Researcher: The target is a methyltransferase domain-containing protein, or possibly one domain of it: MDEHEAVERTRRDYDDVAEAYDDMVRQGDETTDALSAAMIDAFAGLARGGGPDSAGEPDRAGGPDHADRPDNAVIDAGCGPGQWTDHLDRNGTRAYGVDLSPAMVAIARRYRPDLRYEVGSMLRLDAPDRSVAGVLAHFSLIHTPPDLLPDVLAEFARVIRPGGPLLIGVQITDTPGADGWVPYAHKASPAFLWNLDALDERLRPHGFVELGRMRIAAPAPARPPAGYLLARHGGRPARSTHGR

The starting design is a 93-residue minibinder: MSKRKYTIEQLRKMFLEKAKKLIKELEELEKQGPAAKEEIDAVLLEISPAKNVLVYNLHYNYGISIKEFKEKFPEIVEILKKLEKKYGADLVP

The two are predicted to dock like this:
Amino acid sequence: MDEHEAVERTRRDYDDVAEAYDDMVRQGDETTDALSAAMIDAFAGLARGGGPDSAGEPDRAGGPDHADRPDNAVIDAGCGPGQWTDHLDRNGTRAYGVDLSPAMVAIARRYRPDLRYEVGSMLRLDAPDRSVAGVLAHFSLIHTPPDLLPDVLAEFARVIRPGGPLLIGVQITDTPGADGWVPYAHKASPAFLWNLDALDERLRPHGFVELGRMRIAAPAPARPPAGYLLARHGGRPARSTHGR
Amino acid sequence: MSKRKYTIEQLRKMFLEKAKKLIKELEELEKQGPAAKEEIDAVLLEISPAKNVLVYNLHYNYGISIKEFKEKFPEIVEILKKLEKKYGADLVP
């Protein structure tokens, strides 16, 4: 099975379990949800603070439609049923969701018909170069075949404005294979566990610089721990300024 | 990852042999009582990679989904369910 066929199989797997997945997500886990929200809120703060004006021009945050500018929106890449797109919006960060599964997008639209949700691939986001404030990949890269990860990261780097954040949440491993990952039989579809240092090494060629990370302990024996990497898009080729 | 290196029956046998060894180890550790908890958790961490590698090879080499795995390998799923129930582990995909 080639990598692109594997991506299509993941889409079908999630279509098959979309309602059960939504039930699990809405039930949640108090500790994990609180830690996830903390990382997502940090991401959101960076996304709002790093607009096109940050390179020495006065901040125009005082205007009533500042948060509604098209170039201030973040992408929830692999948004599933939309719980974190909803969270971002409710906390004042303009966001829209993209998911490969039409069934997931249908669920997300049912909860928030006023928010923008699209069926689409992380391999080709429907956004202009440098047009989005940041990208959230919340447990959505776990299904990306490792050979396609460079293409996904290149697409994130393409759409994120210079200085914009990337937040990645994944299940992790402390005992990776030679390439920084091991397979994981996720309940919905086959997945991959990444070592966080190896994942950071994969981000660097695309101009992402790590700002911080979080490790969340495994909730049960044999379940993998979770991790977050918060990175900033370097933005250096677009414009070079002192003190940036 | 390796292409079709192992047959489905070879993969099944590889998992069952590893699981049998690790379950016997768990049974011995249980005889030591609560002091063996960390060692029991370590053995459970070895079962999960074996299951993950099995599922990976079935999927990428033979196109078997998570759903089909559970249908076609009921004996393996039953082993994982028993371990989940006994130890509170998260093993069944």
């Amino acid at each position: 099975m080639d990598e692109h066929e594997a991506v299509e199989r993941t889409r079908r797997d999630y279509d098959d379990v979309a309602e059960a997945y939504d039930d699990m997500v809405r039930q949640g886990d108090e500790t994990t949800d609180a830690l996830s929200a903390a990382m997502i809120d940090a991401f959101a703060g960076l996304a709002r603070g790093g607009g096109p004006d940050s390179a020495g021009e006065p901040d125009r945050a005082g205007g009533p439609d500042h948060a509604d500018r098209p170039d201030n929106a973040v992408i929830d890449a692999g948004c599933g049923p939309g719980q974190w797109t909803d969270h971002l919006d409710r906390n004042g960060t303009r966001a829209y969701g993209v998911d490969l599964s039409p069934a997931m997008v249908a669920i997300a639209r049912r909860y928030r018909p006023d928010l923008r949700y699209e069926v689409g691939s992380m391999l080709r986001l429907d956004a202009p170069d440098r047009s989005v404030a940041g990208v959230l990949a919340h447990f959505s890269l776990i299904h990306t075949p490792p050979d396609l990860l460079p293409d996904v990261l290149a697409e994130f780097a393409r759409v994120i404005r210079p200085g914009g954040p990337l937040l990645i949440g994944v299940q992790i491993t402390d005992t990776p294979g030679a390439d920084g990952w091991v397979p994981y039989a996720h309940k919905a579809s086959p997945a991959f566990l990444w070592n966080l240092d190896a994942l950071d090494e994969r981000l660097r060629p695309h101009g992402f610089v790590e700002l911080g990370r979080m490790r969340i302990a495994a909730p049960a024996p044999a379940r993998p721990p979770a991790g977050y990497l918060l990175a900033r898009h370097g933005g250096r080729p677009a414009r070079s300024t002192h003190g940036r | 990852m390796s292409k079709r290196k192992y047959t489905i029956e070879q993969l099944r046998k590889m998992f069952l042999e590893k699981a049998k060894k690790l379950i016997k180890e768990l049974e011995e550790l249980e005889k030591q009582g609560p002091a063996a908890k960390e060692e029991i958790d370590a053995v459970l961490l070895e079962i999960s990679p074996a299951k993950n590698v099995l599922v990976y090879n079935l999927h990428y080499n033979y196109g078997i989904s998570i759903k089909e795995f559970k249908e076609k390998f009921p004996e393996i799923v039953e082993i994982l369910k028993k371990l989940e129930k006994k130890y509170g582990a998260d093993l069944v995909p």

How does it sit?

Modeller: Every structure and outcome here is computed, with each substitution's effect inferred from a predicted complex rather than measured. The binder's second helix lays N52, V55, Y56, H59 and Y60 across a target surface that includes M1, A6, R9, P183, A185, P190 and F192. Binder G63, I66 and E68 sit around target R9 and P190, while the binder's tail, A89 to P93, runs past target K187 and the loop from P221 to R223.

Researcher: What happens with L44M, V53N, I66E and G88A in the binder?

Modeller: That variant is predicted to impair binding severely. I66, in the third helix, rests on target S189 and P190, whereas the other three only graze the target. A charge may suit that proline poorly, but no reliable pose emerges to show it.

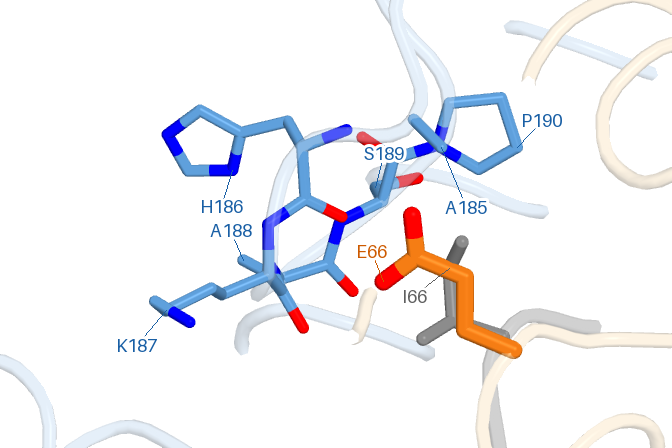
I66E near target S189 and P190, overlaid on the earlier pose, with the old side chain gray, the new one orange and target residues blue. The close-ups each come from a single predicted structure, whose polar contacts are dashed; the discussion ignores those that don't recur across predictions.

Researcher: And binder M1L, K51R, H59Q and E68Q?

Modeller: They score far below the starting design. H59 lies against target M1, R9 and P190, and E68 pairs with R9. Glutamines remove both the ring and the charge, possibly loosening that patch, though the variant's placement is uncertain.

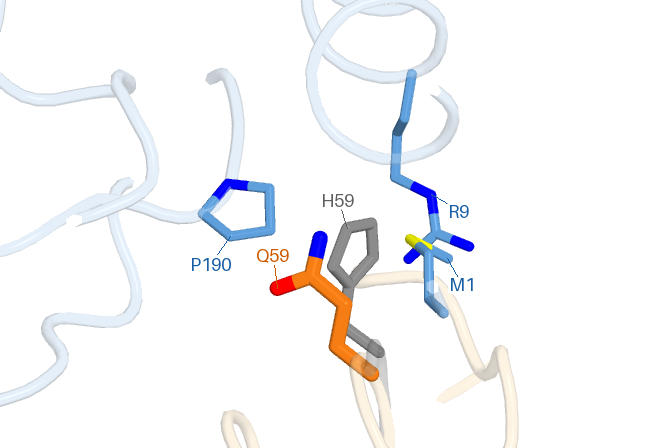
H59Q beside target M1, R9 and P190.

Researcher: What about L44I, Y60F and D90N?

Modeller: Predicted binding falls sharply, with no dependable complex. Y60 loses its hydroxyl near target A6 and F192, and D90 loses the charge behind its salt bridges to target K187 and R223. Either could matter.

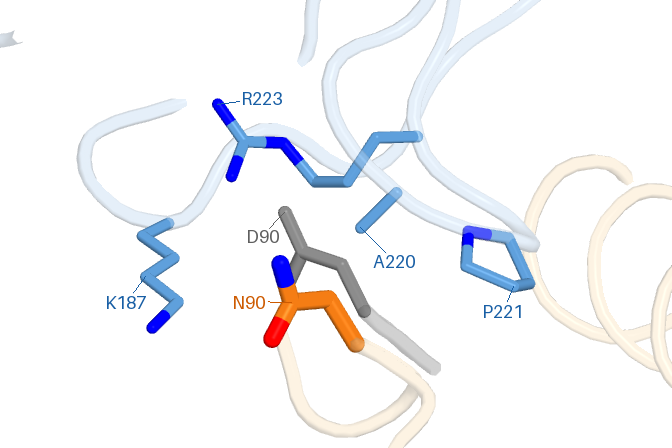
D90N beside target K187, P221 and R223.

Researcher: Suppose we take I66Y, Y87I and A89F.

Modeller: The variant scores far lower. Y87, in the fourth helix, only skims target P221. Large rings replace I66 against target P190 and A89 against P221, so crowding is plausible, but the binder finds no clear position.

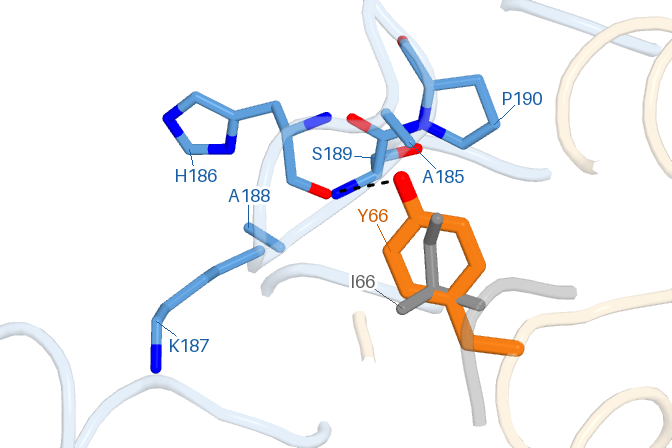
I66Y along the target loop from A185 to P190.

Researcher: How do D41R, N52V, H59V and I66W fare?

Modeller: Together they are predicted to impair binding greatly. Valine cannot supply N52's side-chain hydrogen bond to the backbone of target A185, and both residues flanking target P190 change size. The resulting pose is too doubtful to separate these effects.

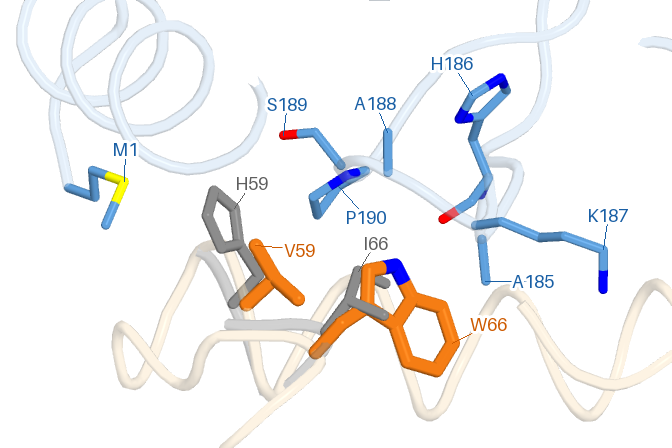
I66W and H59V near target M1, S189 and P190, overlaid on the earlier pose.

Researcher: What of V55I, S65T, Y87L and V92I?

Modeller: These score well below the start. I55 still meets target A185, and T65 remains peripheral. In the tail, however, I92 lacks V92's backbone hydrogen bond to target K187, and D90's bridge to that lysine disappears. Binder N52 also leaves target P183. L44 gains packing on target P221 and A222, apparently too little to compensate.

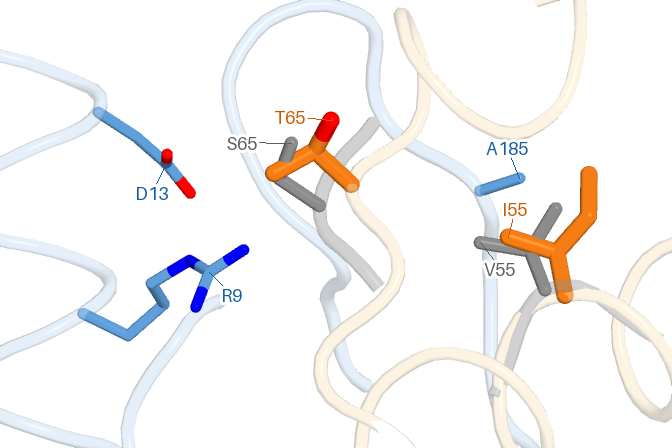
V55I and S65T with target R9, D13 and A185.

Researcher: And L44F, I66V, D90E and L91Q?

Modeller: A large loss of binding is predicted, without a trustworthy pose. Valine offers target P190 less surface, glutamate lengthens the acid between target K187 and R223, and glutamine puts a polar group where L91 meets target A222.

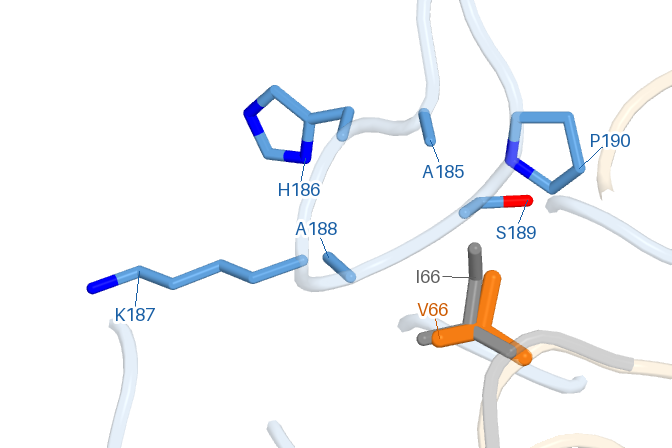
I66V near target S189 and P190.

Researcher: What do Y60P, Y87L and L91M do?

Modeller: They score far below the start. Y60 covers target A6 and F192 and shares a backbone hydrogen bond with target M1. Proline removes the ring and may distort the helix, though no convincing complex forms to confirm that.

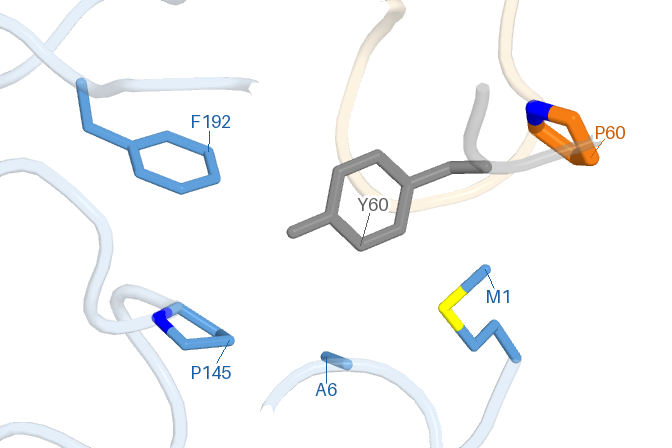
Y60P with target M1, A6 and F192.

Researcher: What about A35E, L45E, H59Y and G63D?

Modeller: This variant is predicted to improve binding and becomes the working design. Y59 keeps histidine's packing on target M1, R9 and P190 and adds a hydrogen bond to target D13, fitting tyrosine's longer reach. E45, in the second helix, bonds to the backbone of target A222, which leucine only brushed. In the loop, D63 makes a salt bridge with target R9 in place of glycine's backbone bond. E35 has no lasting contact. The gain belongs to the group.

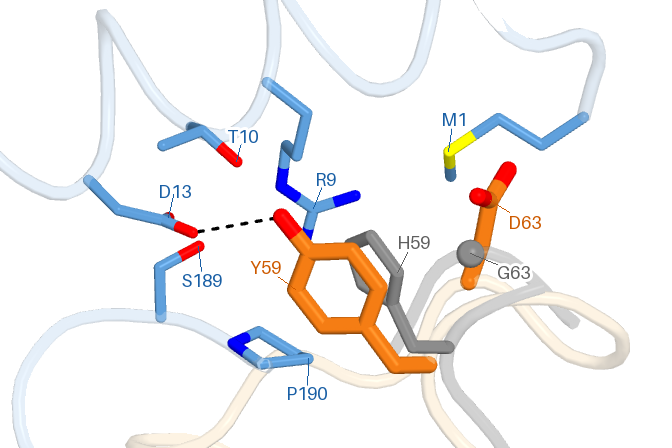
H59Y and G63D with target R9, D13 and P190.

Researcher: From there, what of K51A, D90E and L91N?

Modeller: The score lands far below the working design's. K51 now leans on target A185, and alanine shortens it, while the tail changes where it meets target K187, A222 and R223. The pose is unresolved, so the cause is too.

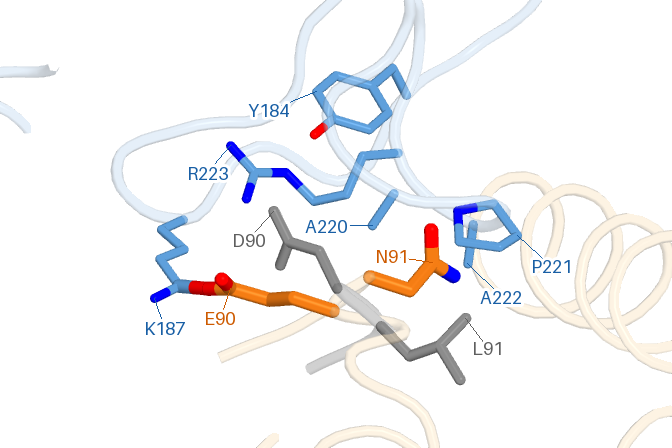
D90E and L91N near target K187, A222 and R223.

Researcher: And L44H, E45Q, Y87H and A89Y?

Modeller: They are predicted to impair binding heavily. Y89 extends alanine's packing from target P221 to A222, but H44 loses P221 and Q45 loses the bond to A222. Binder D41, K51 and N52 also shed contacts, suggesting that the second helix is displaced.

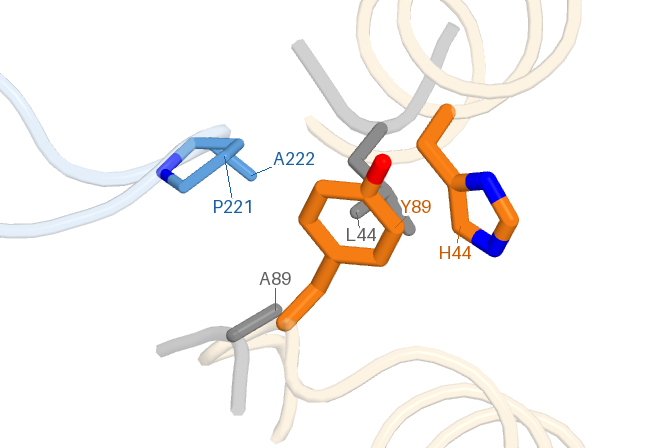
A89Y and L44H beside target P221 and A222.

Researcher: How about L44A, Y56D, D63E and A89I?

Modeller: That scores far lower, with no settled placement. Y56 spans target P183 and F192, a nonpolar surface that a short, charged aspartate probably covers badly. Alanine also trims L44's reach toward target P221.

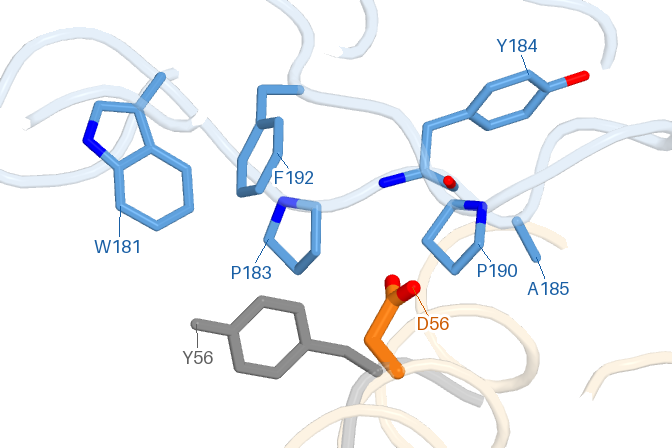
Y56D near target P183 and F192, overlaid on the earlier pose.

Researcher: What follows from S2R, D41S, N52M and Y56N?

Modeller: Predicted binding drops steeply. M52 retains target P183 but loses Y184 and the hydrogen bond to A185. N56 only grazes P183 and no longer reaches F192, while S41 lets go of target P221. New contacts from binder Y59 and I66 do not appear to offset this.

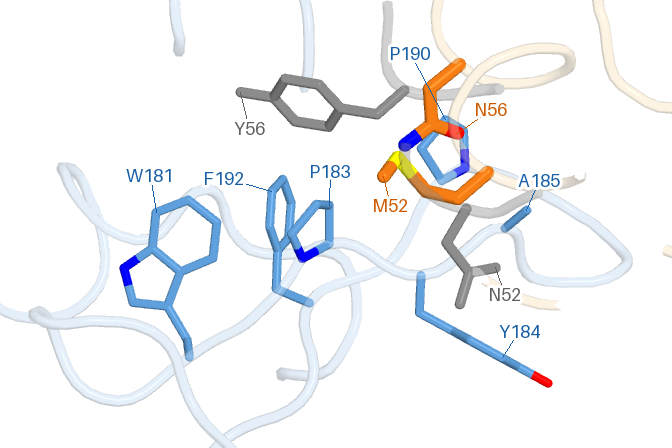
N52M and Y56N with target P183, A185 and F192.

Researcher: And Y60F, A89L and D90N?

Modeller: These fall far below the working design, and the complex is uncertain. Y60's hydroxyl and D90's charge again go together, now with extra bulk against target P221, so their separate roles remain unknown.

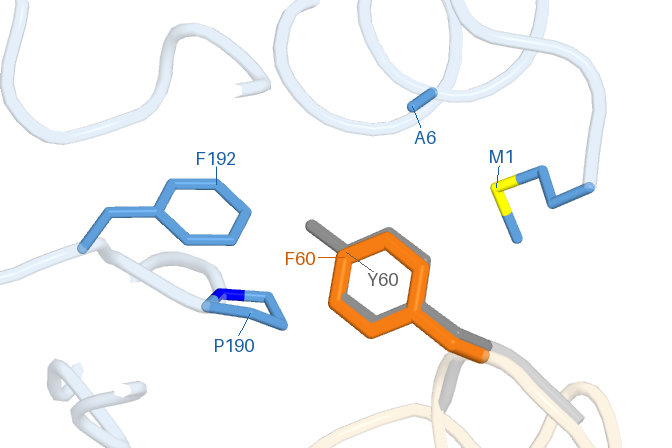
Y60F among target M1, A6, P190 and F192.

Researcher: What about A42E, P49Q and D63G?

Modeller: The variant scores above the working design and replaces it. G63 trades the salt bridge for its original backbone bond to target R9. Binder Y60 regains its backbone bond to target M1, and I66 its contact with target S189, although E45's bond to target A222 is lost. E42 makes no stable contact and Q49 just brushes target T175. Removing proline might steady the second helix, but the contacts do not single out a cause.

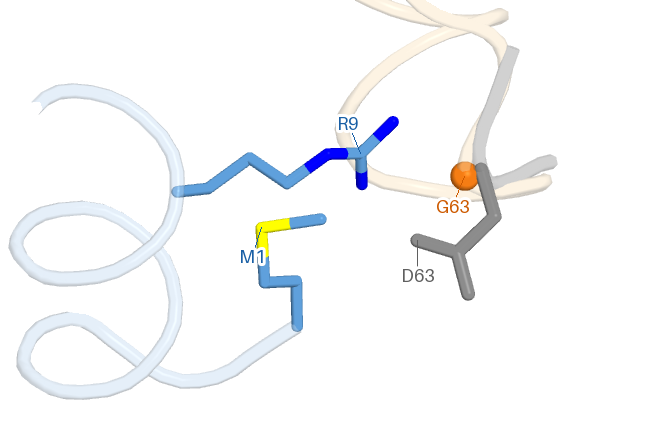
D63G beside target M1 and R9.

Researcher: How do K3V, S48W, Y56K and Y60L compare?

Modeller: They are predicted to impair binding markedly. Both tyrosines on target F192 lose their rings, and tryptophan replaces a serine at the edge of target A222. Lost aromatic packing is a plausible reason, though no credible pose remains.

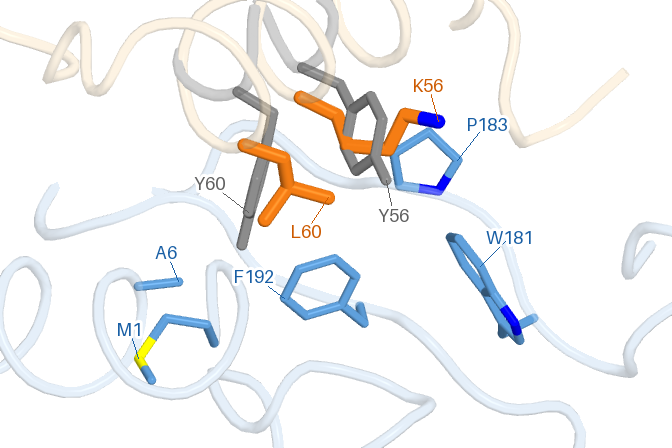
Y60L and Y56K around target A6, P183 and F192.

Researcher: And E9K, S48W, Y56E and P93F?

Modeller: The variant scores far lower and has no firm placement. Binder E9 lies away from the interface, but Y56E again puts charge against target P183 and F192, and P93F enlarges the residue on target A185.

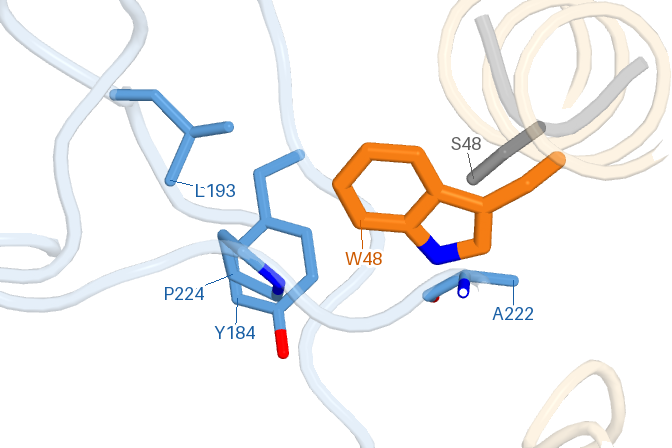
S48W near target Y184, A222 and P224.

Researcher: What about V55Q, I66L, Y87F and D90E?

Modeller: Binding is predicted to be much weaker. Q55 still meets target A185, and F87 stays marginal. E90 keeps its bridge to target R223 but loses K187, perhaps because it is too long to engage both. L66 shifts from target S189 and P190 to K187, and binder Y59 loses its bond to target D13.

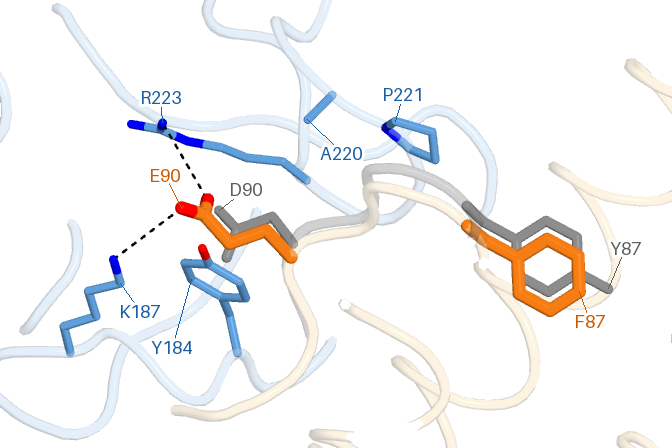
D90E and Y87F near target K187, P221 and R223.

Researcher: Which design comes out best?

Modeller: The one carrying A35E, A42E, L45E, P49Q and H59Y, which scores far above the start and has a confidently predicted interface: MSKRKYTIEQLRKMFLEKAKKLIKELEELEKQGPEAKEEIDEVLEEISQAKNVLVYNLYYNYGISIKEFKEKFPEIVEILKKLEKKYGADLVP

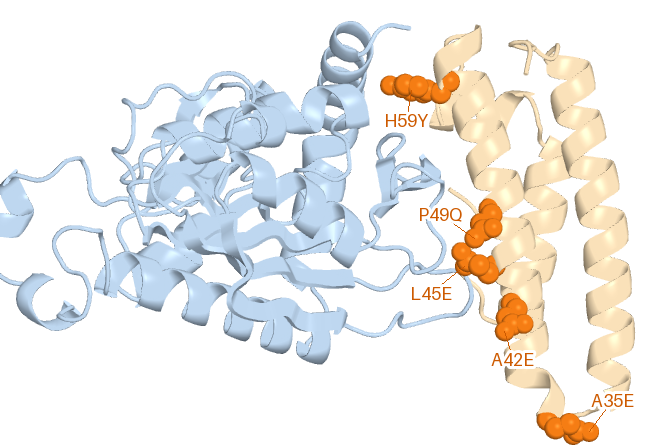
The whole final complex, with the target pale blue, the binder pale orange and side chains that differ from the start as orange spheres.

Researcher: So what does this target want from a binder?

Modeller: The predictions favor aromatic rings at binder 56 and 60 over target F192, and tyrosine at 59 to cover target P190 while reaching D13. They favor asparagine at 52 for the backbone of target A185, valine at 55 against that alanine, and isoleucine at 66 on target S189 and P190. Glycine at 63 suffices for target R9. In the tail, they favor a short acid at 90 between target K187 and R223, flanked by A89, L91 and V92.

They disfavor polar or charged replacements at 56, bulk at 89, and lengthening or neutralizing D90. Because substitutions always come in groups, these are patterns rather than isolated effects.